A tryptophan on a helix, with a small alanine beside it and a strand isoleucine nearby, marks the binding site on this phage tail protein from Actinomycetes. The sequence shown may be a single domain of the protein.

Target: MPILQPTTTTVASFAIVIDGHEIASFSDLGGIVSEIEPVAYLEGGGGGPIQLPGKVKPPQVVLRKGRTGGAELWAWHESARMGQMAVARRSCTLAMYDDRGNRVASYELEHAWPSKIEVSAVRSGPSEVLYDSVTLVCENLQRITV

Starting design, a 63-residue helical minibinder: SGKYRRLIRRIIRRLKEAIRNGESSYVIWLLKLILILAIDAMKNGEGEEVEEWIEEVIDHLVQ

Predicted complex (target, then binder):
Amino acid sequence: MPILQPTTTTVASFAIVIDGHEIASFSDLGGIVSEIEPVAYLEGGGGGPIQLPGKVKPPQVVLRKGRTGGAELWAWHESARMGQMAVARRSCTLAMYDDRGNRVASYELEHAWPSKIEVSAVRSGPSEVLYDSVTLVCENLQRITV
Amino acid sequence: SGKYRRLIRRIIRRLKEAIRNGESSYVIWLLKLILILAIDAMKNGEGEEVEEWIEEVIDHLVQ
């Protein structure tokens, strides 16, 4: 039995894609979080509370170590900062590539927008903005098998 | 500062490419982003070039 190789498909880069356009790429995925808050509820019969699914928190994706900084990502964040959510909320793809450039996985994010952008002055030069991290929030997140 | 000028001009360049490629949905989104940034520039006292940016965009839409 070969050792199960969950890491045999090594992910080397991550990209945010909108309408087929790669608007930014990153070296690291800081995490994908999807969470449902439990709600305590007391049944008849005298038992203690039980935990049931409650409010669904918006999923989040954290991307780190930006490799290319697209102007669209910054403008996209600004649209949300200004409260223009009809423009800011849009579908996008988080695409994952191996070290040969093959797409090995993707997630479809529904009504996503960048809620947080971090830029380091040390890493950014006059000709390009390099993102330390970007946090995307969305209303739904679905993995797509390649 | 020049942040609005630099950012808006880069997005206009992407808009021109999207128009040339016939990517209508992306064009509309980029147009909305440009307008939002132009309004923000005006609110922050950096709107001196907004008219020029809008005229440049219009010129490329009227083809």
């Amino acid at each position: 039995m070969p050792i199960l190789q969950p890491t045999t498909t090594t992910v080397a880069s991550f990209a945010i894609v909108i309408d087929g356009h790669e608007i930014a790429s990153f070296s690291d995925l800081g995490g994908i979080v999807s969470e449902i808050e439990p709600v305590a509820y007391l049944e008849g019969g005298g038992g203690g509370p039980i935990q049931l699914p409650g409010k669904v928190k918006p999923p989040q994706v954290v991307l780190r170590k930006g490799r290319t900084g697209g102007a669209e990502l910054w403008a996209w964040h600004e649209s949300a900062r200004m409260g223009q959510m009809a423009v800011a909320r849009r579908s996008c793809t988080l695409a994952m590539y191996d070290d040969r450039g093959n797409r090995v996985a993707s997630y479809e994010l529904e009504h996503a927008w960048p809620s947080k952008i971090e830029v380091s002055a040390v890493r950014s030069g006059p000709s390009e903005v390099l993102y330390d991290s970007v946090t995307l929030v969305c209303e739904n997140l679905q993995r797509i098998t390649v | 500062s020049g942040k609005y000028r630099r950012l808006i001009r880069r997005i206009i360049r992407r808009l021109k490419e999207a128009i040339r490629n016939g990517e209508s949905s992306y064009v509309i989104w980029l147009l909305k982003l440009i307008l939002i940034l132009a309004i923000d520039a005006m609110k922050n006292g950096e709107g001196e070039e907004v008219e020029e940016w809008i005229e440049e965009v219009i010129d490329h839409l009227v083809q």

All structures and changes in binding described here come from calculation, and none has been measured. At the start, the binder's second helix runs from the target's Ile18 and His21, past Trp76, to Met82, while its first helix leans on the target's Ala71, Glu72 and Trp74. Every mutation is in the binder, and each variant is built on and compared with the running best.

## Variant 1: position 33

The mutation p.Leu33Val shortens a second-helix leucine that rests on the target's Ala75. The variant underperforms in silico. Valine still meets Ala75, but farther along the helix Leu37 leaves the target's Glu78 and Asp40 loses its salt bridge to the target's Arg81. A shorter, β-branched side chain may seat the helix differently.

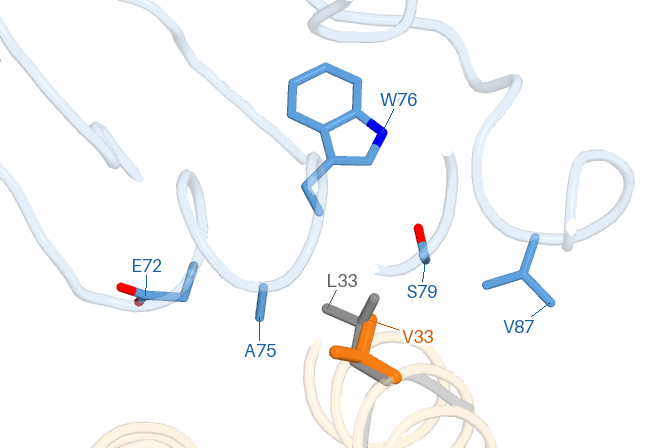
p.Leu33Val near the target's Ala75 and Trp76, with the old side chain gray, the new one orange and target residues blue. In every panel, a dashed line is a polar contact in that particular model; only those that persist from model to model count as bonds in the text.

## Variant 2: positions 30 and 36

On the second helix, p.Leu30Glu replaces a leucine that grazes the target's Glu72, and p.Ile36Leu reshapes a side chain lying against the target's Ser79, Met82, Gln84 and Val87. Binding is predicted to weaken sharply, and no reliable complex emerges. An acid beside Glu72 could be repelled, though the two mutations cannot be separated.

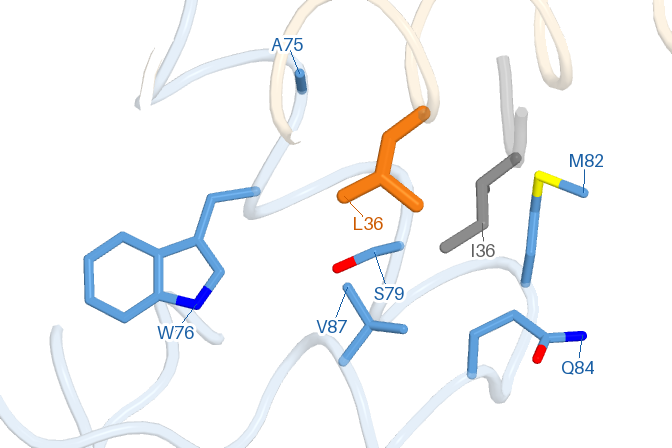
p.Ile36Leu laid onto the earlier pose, among the target's Ser79, Met82, Gln84 and Val87.

## Variant 3: position 26

Tyr26, early in the second helix, covers the target's Ile18, Asp19 and His21 and hydrogen-bonds to its Glu72. The calculation disfavors p.Tyr26Leu. Of those partners, leucine keeps only His21, probably because it has neither the ring's reach nor a polar group to compensate.

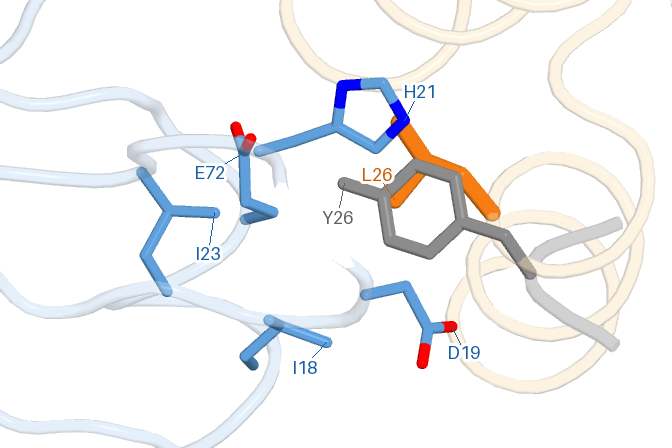
p.Tyr26Leu beside the target's Ile18, Asp19, His21 and Glu72.

## Variant 4: positions 26 and 37

Here p.Tyr26Phe removes the hydroxyl that bonds to the target's Glu72, while p.Leu37Pro replaces a second-helix contact with the target's Glu78. This pair underperforms badly in silico. The binder shifts, with phenylalanine keeping the ring's packing and adding the target's Ile23, and proline meeting the target's Met82. Proline disrupts helical hydrogen bonding and is the likelier cause, although it is not tested alone.

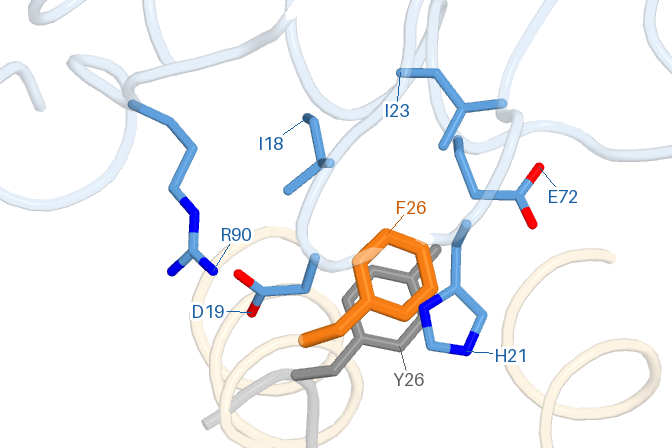
p.Tyr26Phe with the target's Ile18, Asp19, His21 and Ile23.

## Variant 5: positions 14 and 26

The mutation p.Arg14Glu reverses a first-helix charge that pairs with the target's Glu72, and p.Tyr26Val removes the ring over the target's Ile18, Asp19 and His21. The variant is strongly disfavored by the calculation, which finds no convincing placement. Charge repulsion and lost packing may both contribute.

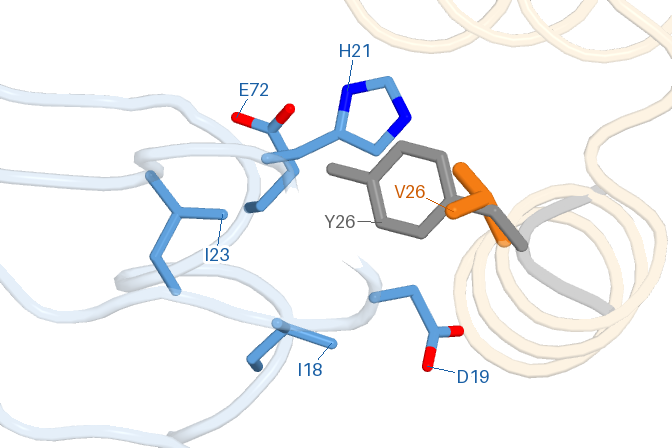
p.Tyr26Val laid onto the earlier pose, near the target's Ile18, Asp19 and His21.

## Variant 6: position 14

With p.Arg14Met, the arginine salt-bridged to the target's Glu72 becomes a long, neutral residue. This is predicted to weaken binding. Methionine touches the target's Gly70 and Glu72, but the ion pair is gone, as are the contacts of Ile11 with the target's Ala71 and Tyr26 with its Ile18. Packing alone seems a poor substitute for positive charge here.

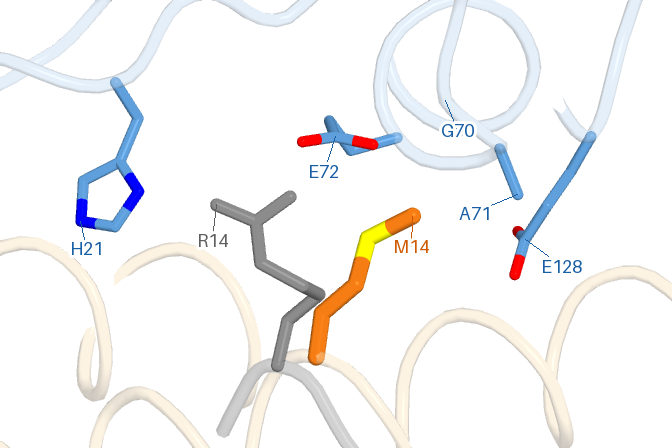
p.Arg14Met near the target's Gly70 and Glu72.

## Variant 7: positions 25 and 26

At the start of the second helix, p.Ser25Lys lengthens a serine that just brushes the target's Asp19, and p.Tyr26Gln replaces the ring over the target's Ile18, Asp19 and His21. Predicted binding is essentially unchanged, and the starting design remains the running best. Glutamine touches His21 and hydrogen-bonds to the backbone of Ile18, while lysine lies against Asp19. Together they may make up for the ring.

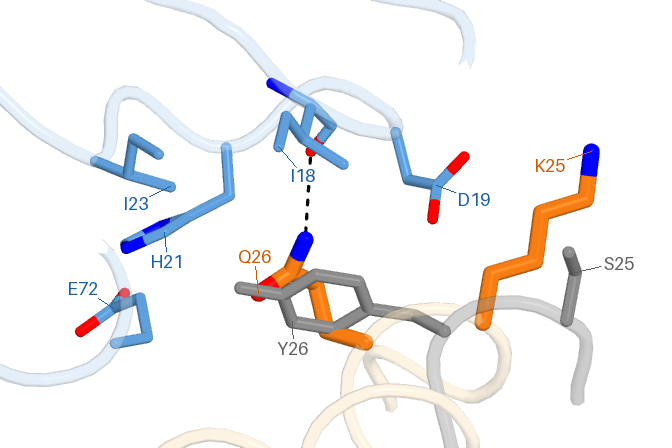
p.Ser25Lys and p.Tyr26Gln beside the target's Ile18, Asp19 and His21.

## Variant 8: position 53

The mutation p.Trp53Lys changes a third-helix residue that has no lasting contact with the target. It outperforms in silico and becomes the running best. Lysine makes no lasting contact either. Elsewhere, Arg10 gains the target's Ser127, and Ile36 trades the target's Met82 and Val87 for Glu78. These contacts do not clearly explain the gain.

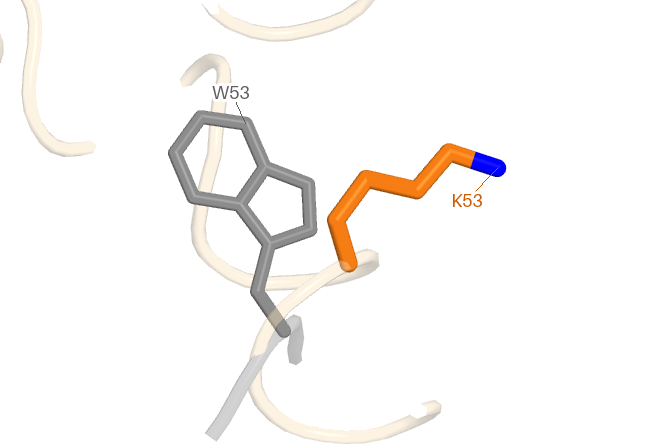
p.Trp53Lys, with no target residue close enough to be drawn.

## Variant 9: positions 40 and 60

Asp40, on the second helix, touches the target's Met82 and pairs with its Arg81, but also sits near its negative Glu78. The mutation p.Asp40Asn removes that charge, while p.His60Lys alters a third-helix residue with no stable target contact. The pair is predicted to strengthen binding, and both mutations are carried forward.

Asparagine keeps Met82, and Lys60 forms a salt bridge with the target's Glu72. The binder also shifts: Leu7 on the first helix leaves the target's Ala71 and Trp74, and the third helix now meets them. Ser25 gains a hydrogen bond to the target's Arg90, and Tyr26 reaches its Ile23. Better charge matching is a plausible reason, but neither mutation can be credited alone.

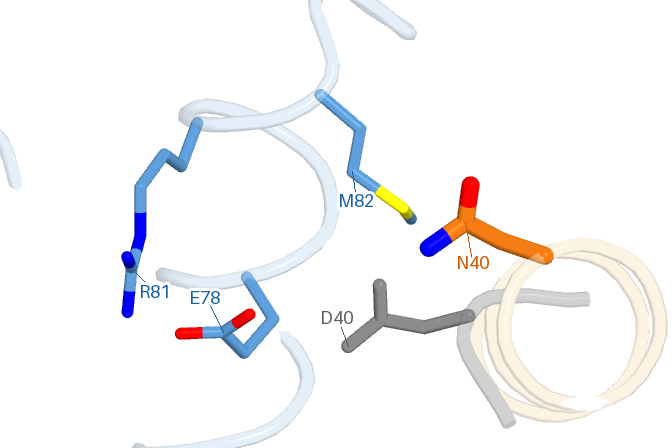
p.Asp40Asn near the target's Glu78, Arg81 and Met82.

## Variant 10: positions 53 and 56

On the third helix, p.Lys53Leu replaces a lysine now resting on the target's Trp74. Alongside it, p.Glu56Phe replaces a glutamate that packs against the target's Ala71 and hydrogen-bonds to its backbone, despite lying near the target's Glu72. A large loss of binding is predicted. Neither new residue holds on to the target, and the binder shifts so that its first helix returns. The long polar side chains may have helped keep the third helix in place.

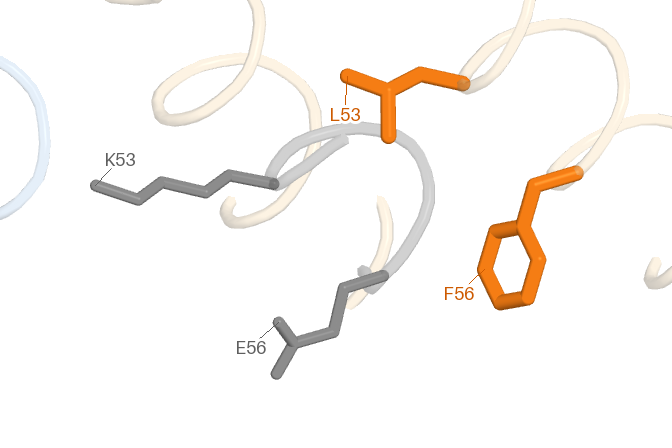
p.Lys53Leu and p.Glu56Phe, with the old binder laid onto the new pose and no target residue close enough to be drawn.

## Variant 11: positions 29 and 56

Trp29, on the second helix, nestles against the target's Ile18, Trp76 and Arg90 and hydrogen-bonds to the backbone of its Val87. The variant combines p.Trp29Leu with p.Glu56Trp, which replaces the glutamate at the target's Ala71. The calculation disfavors it heavily and yields no dependable pose. Leucine lacks the indole's breadth and hydrogen-bond donor, though the bulk added at position 56 could also matter.

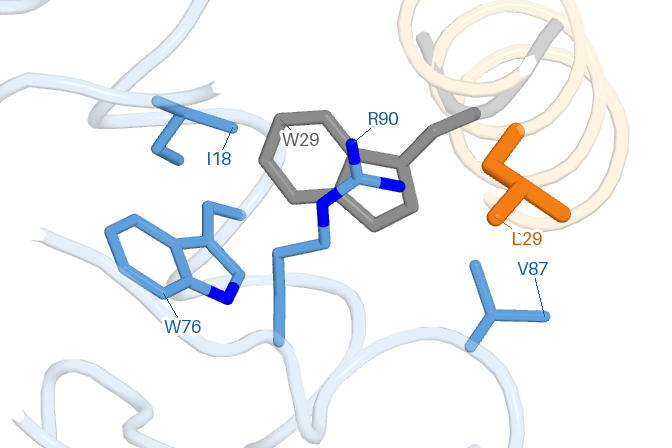
p.Trp29Leu laid onto the earlier pose, among the target's Ile18, Trp76, Val87 and Arg90.

## Variant 12: position 26

The mutation p.Tyr26Asp replaces a ring that now spans the target's Ile18, Asp19, His21 and Ile23. It underperforms by a wide margin in silico, leaving the binder's position uncertain. Unlike the longer, neutral glutamine, aspartate probably falls short of this surface and brings a like charge toward Asp19.

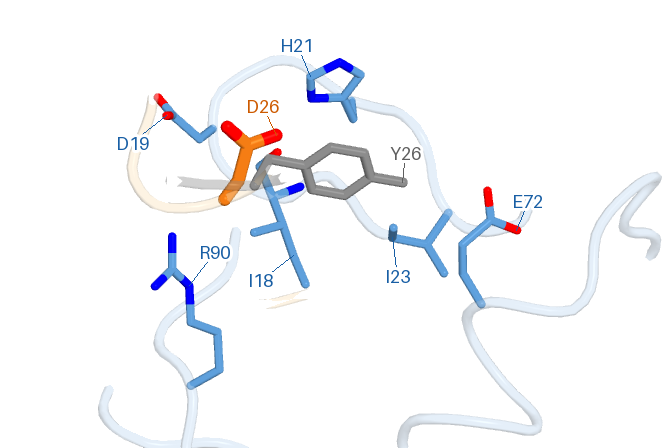
p.Tyr26Asp with the target's Ile18, Asp19, His21 and Ile23.

## Variant 13: positions 29 and 56

This time p.Trp29Leu, which removes the indole beside the target's Trp76, comes with p.Glu56Asn, a smaller, neutral replacement for the contact with the target's Ala71. Binding is predicted to weaken greatly, again without a trustworthy complex. Such different residues at position 56 giving the same result casts suspicion on the loss of Trp29, although both variants also lose Glu56.

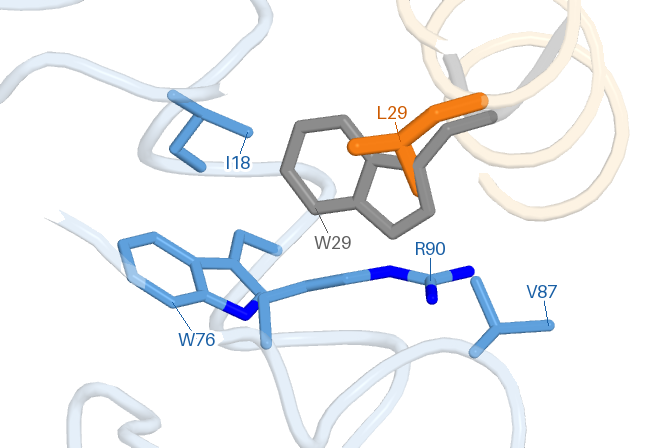
p.Trp29Leu near the target's Ile18, Trp76, Val87 and Arg90.

## Variant 14: positions 34 and 54

The mutation p.Ile34Val trims a second-helix residue that skims the target's Ala75, and p.Ile54Met changes a third-helix residue just within reach of the target's Trp74. The pair is disfavored by the calculation. Methionine now rests on Trp74, while valine has no steady partner. The contacts offer little explanation, but the binder's own packing may suffer.

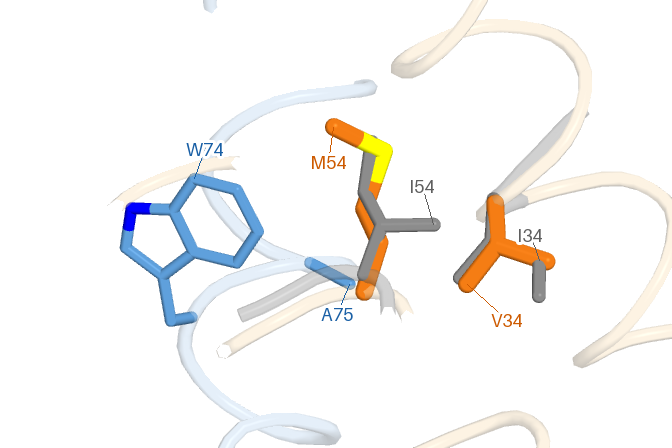
p.Ile34Val and p.Ile54Met near the target's Trp74 and Ala75.

## Variant 15: positions 29 and 36

Here p.Trp29Leu gives up the indole against the target's Ile18, Trp76 and Arg90, and p.Ile36Tyr enlarges a side chain touching the target's Gln84 and Val87. The variant severely underperforms in silico, with no credible binding arrangement. Glu56 is intact this time, which strengthens the case for Trp29, though tyrosine may also crowd its site.

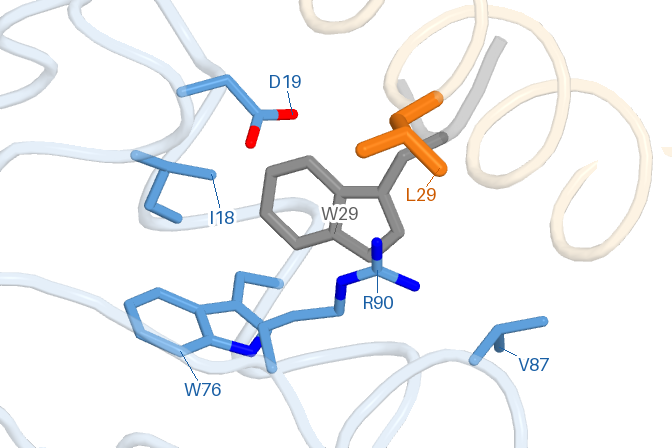
p.Trp29Leu with the target's Ile18, Trp76, Val87 and Arg90.

## Variant 16: positions 30 and 37

On the second helix, p.Leu30Met changes a residue lying against the target's Glu72, and p.Leu37Ile changes one that meets the target's Trp74, Ala75, Glu78, Ser79 and Met82. The calculation favors the pair, and both mutations are kept. Methionine retains Glu72, and isoleucine retains its partners except Ser79. Neither gains a partner, so the benefit may lie in a subtler fit that the contacts do not reveal.

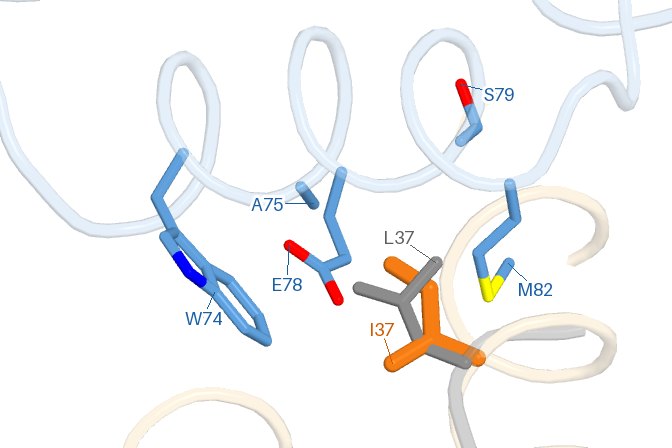
p.Leu37Ile against the target's Trp74, Ala75, Glu78 and Met82.

## The resulting design

The best design overall is variant 16, carrying p.Leu30Met, p.Leu37Ile, p.Asp40Asn, p.Trp53Lys and p.His60Lys. It far outperforms the starting design in silico, with a confidently modelled interface formed by the second and third helices.

Final design: SGKYRRLIRRIIRRLKEAIRNGESSYVIWMLKLILIIAINAMKNGEGEEVEEKIEEVIDKLVQ

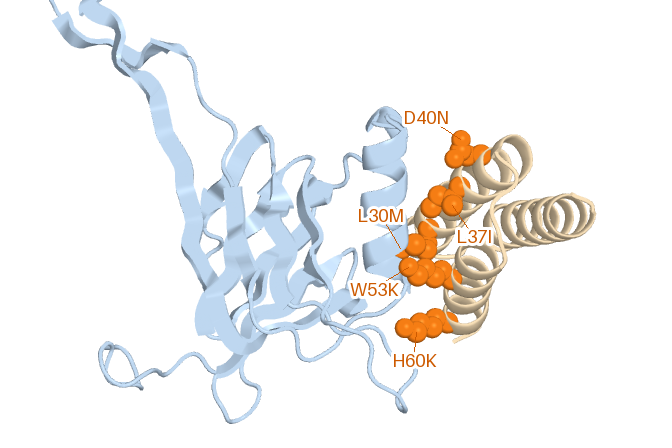
The final complex, with the target pale blue, the binder pale orange and the side chains that differ from the start as orange spheres.

## What this target wants

The predictions favor a tryptophan at binder position 29, against the target's Ile18, Trp76 and Arg90, although it is never mutated alone. Position 26 suits a tyrosine across the target's Ile18, Asp19, His21 and Ile23, with glutamine tolerated alongside Lys25 in the starting design. Hydrophobic Met30, Leu33, Ile36 and Ile37 complete the second helix's face, and neutral Asn40 sits at the target's Met82.

The target's Glu72 appears to prefer a positive partner, supplied first by Arg14 and later by Lys60. On the third helix, the calculation favors keeping Lys53 against the target's Trp74 and Glu56 at the backbone of its Ala71.

The predictions argue against leucine or aspartate at position 26 and valine at position 33. Less certainly, because these mutations come in pairs, they also argue against shrinking Trp29, placing acids at positions 14 or 30, adding aromatic bulk at 36 or 56, and putting proline in the second helix.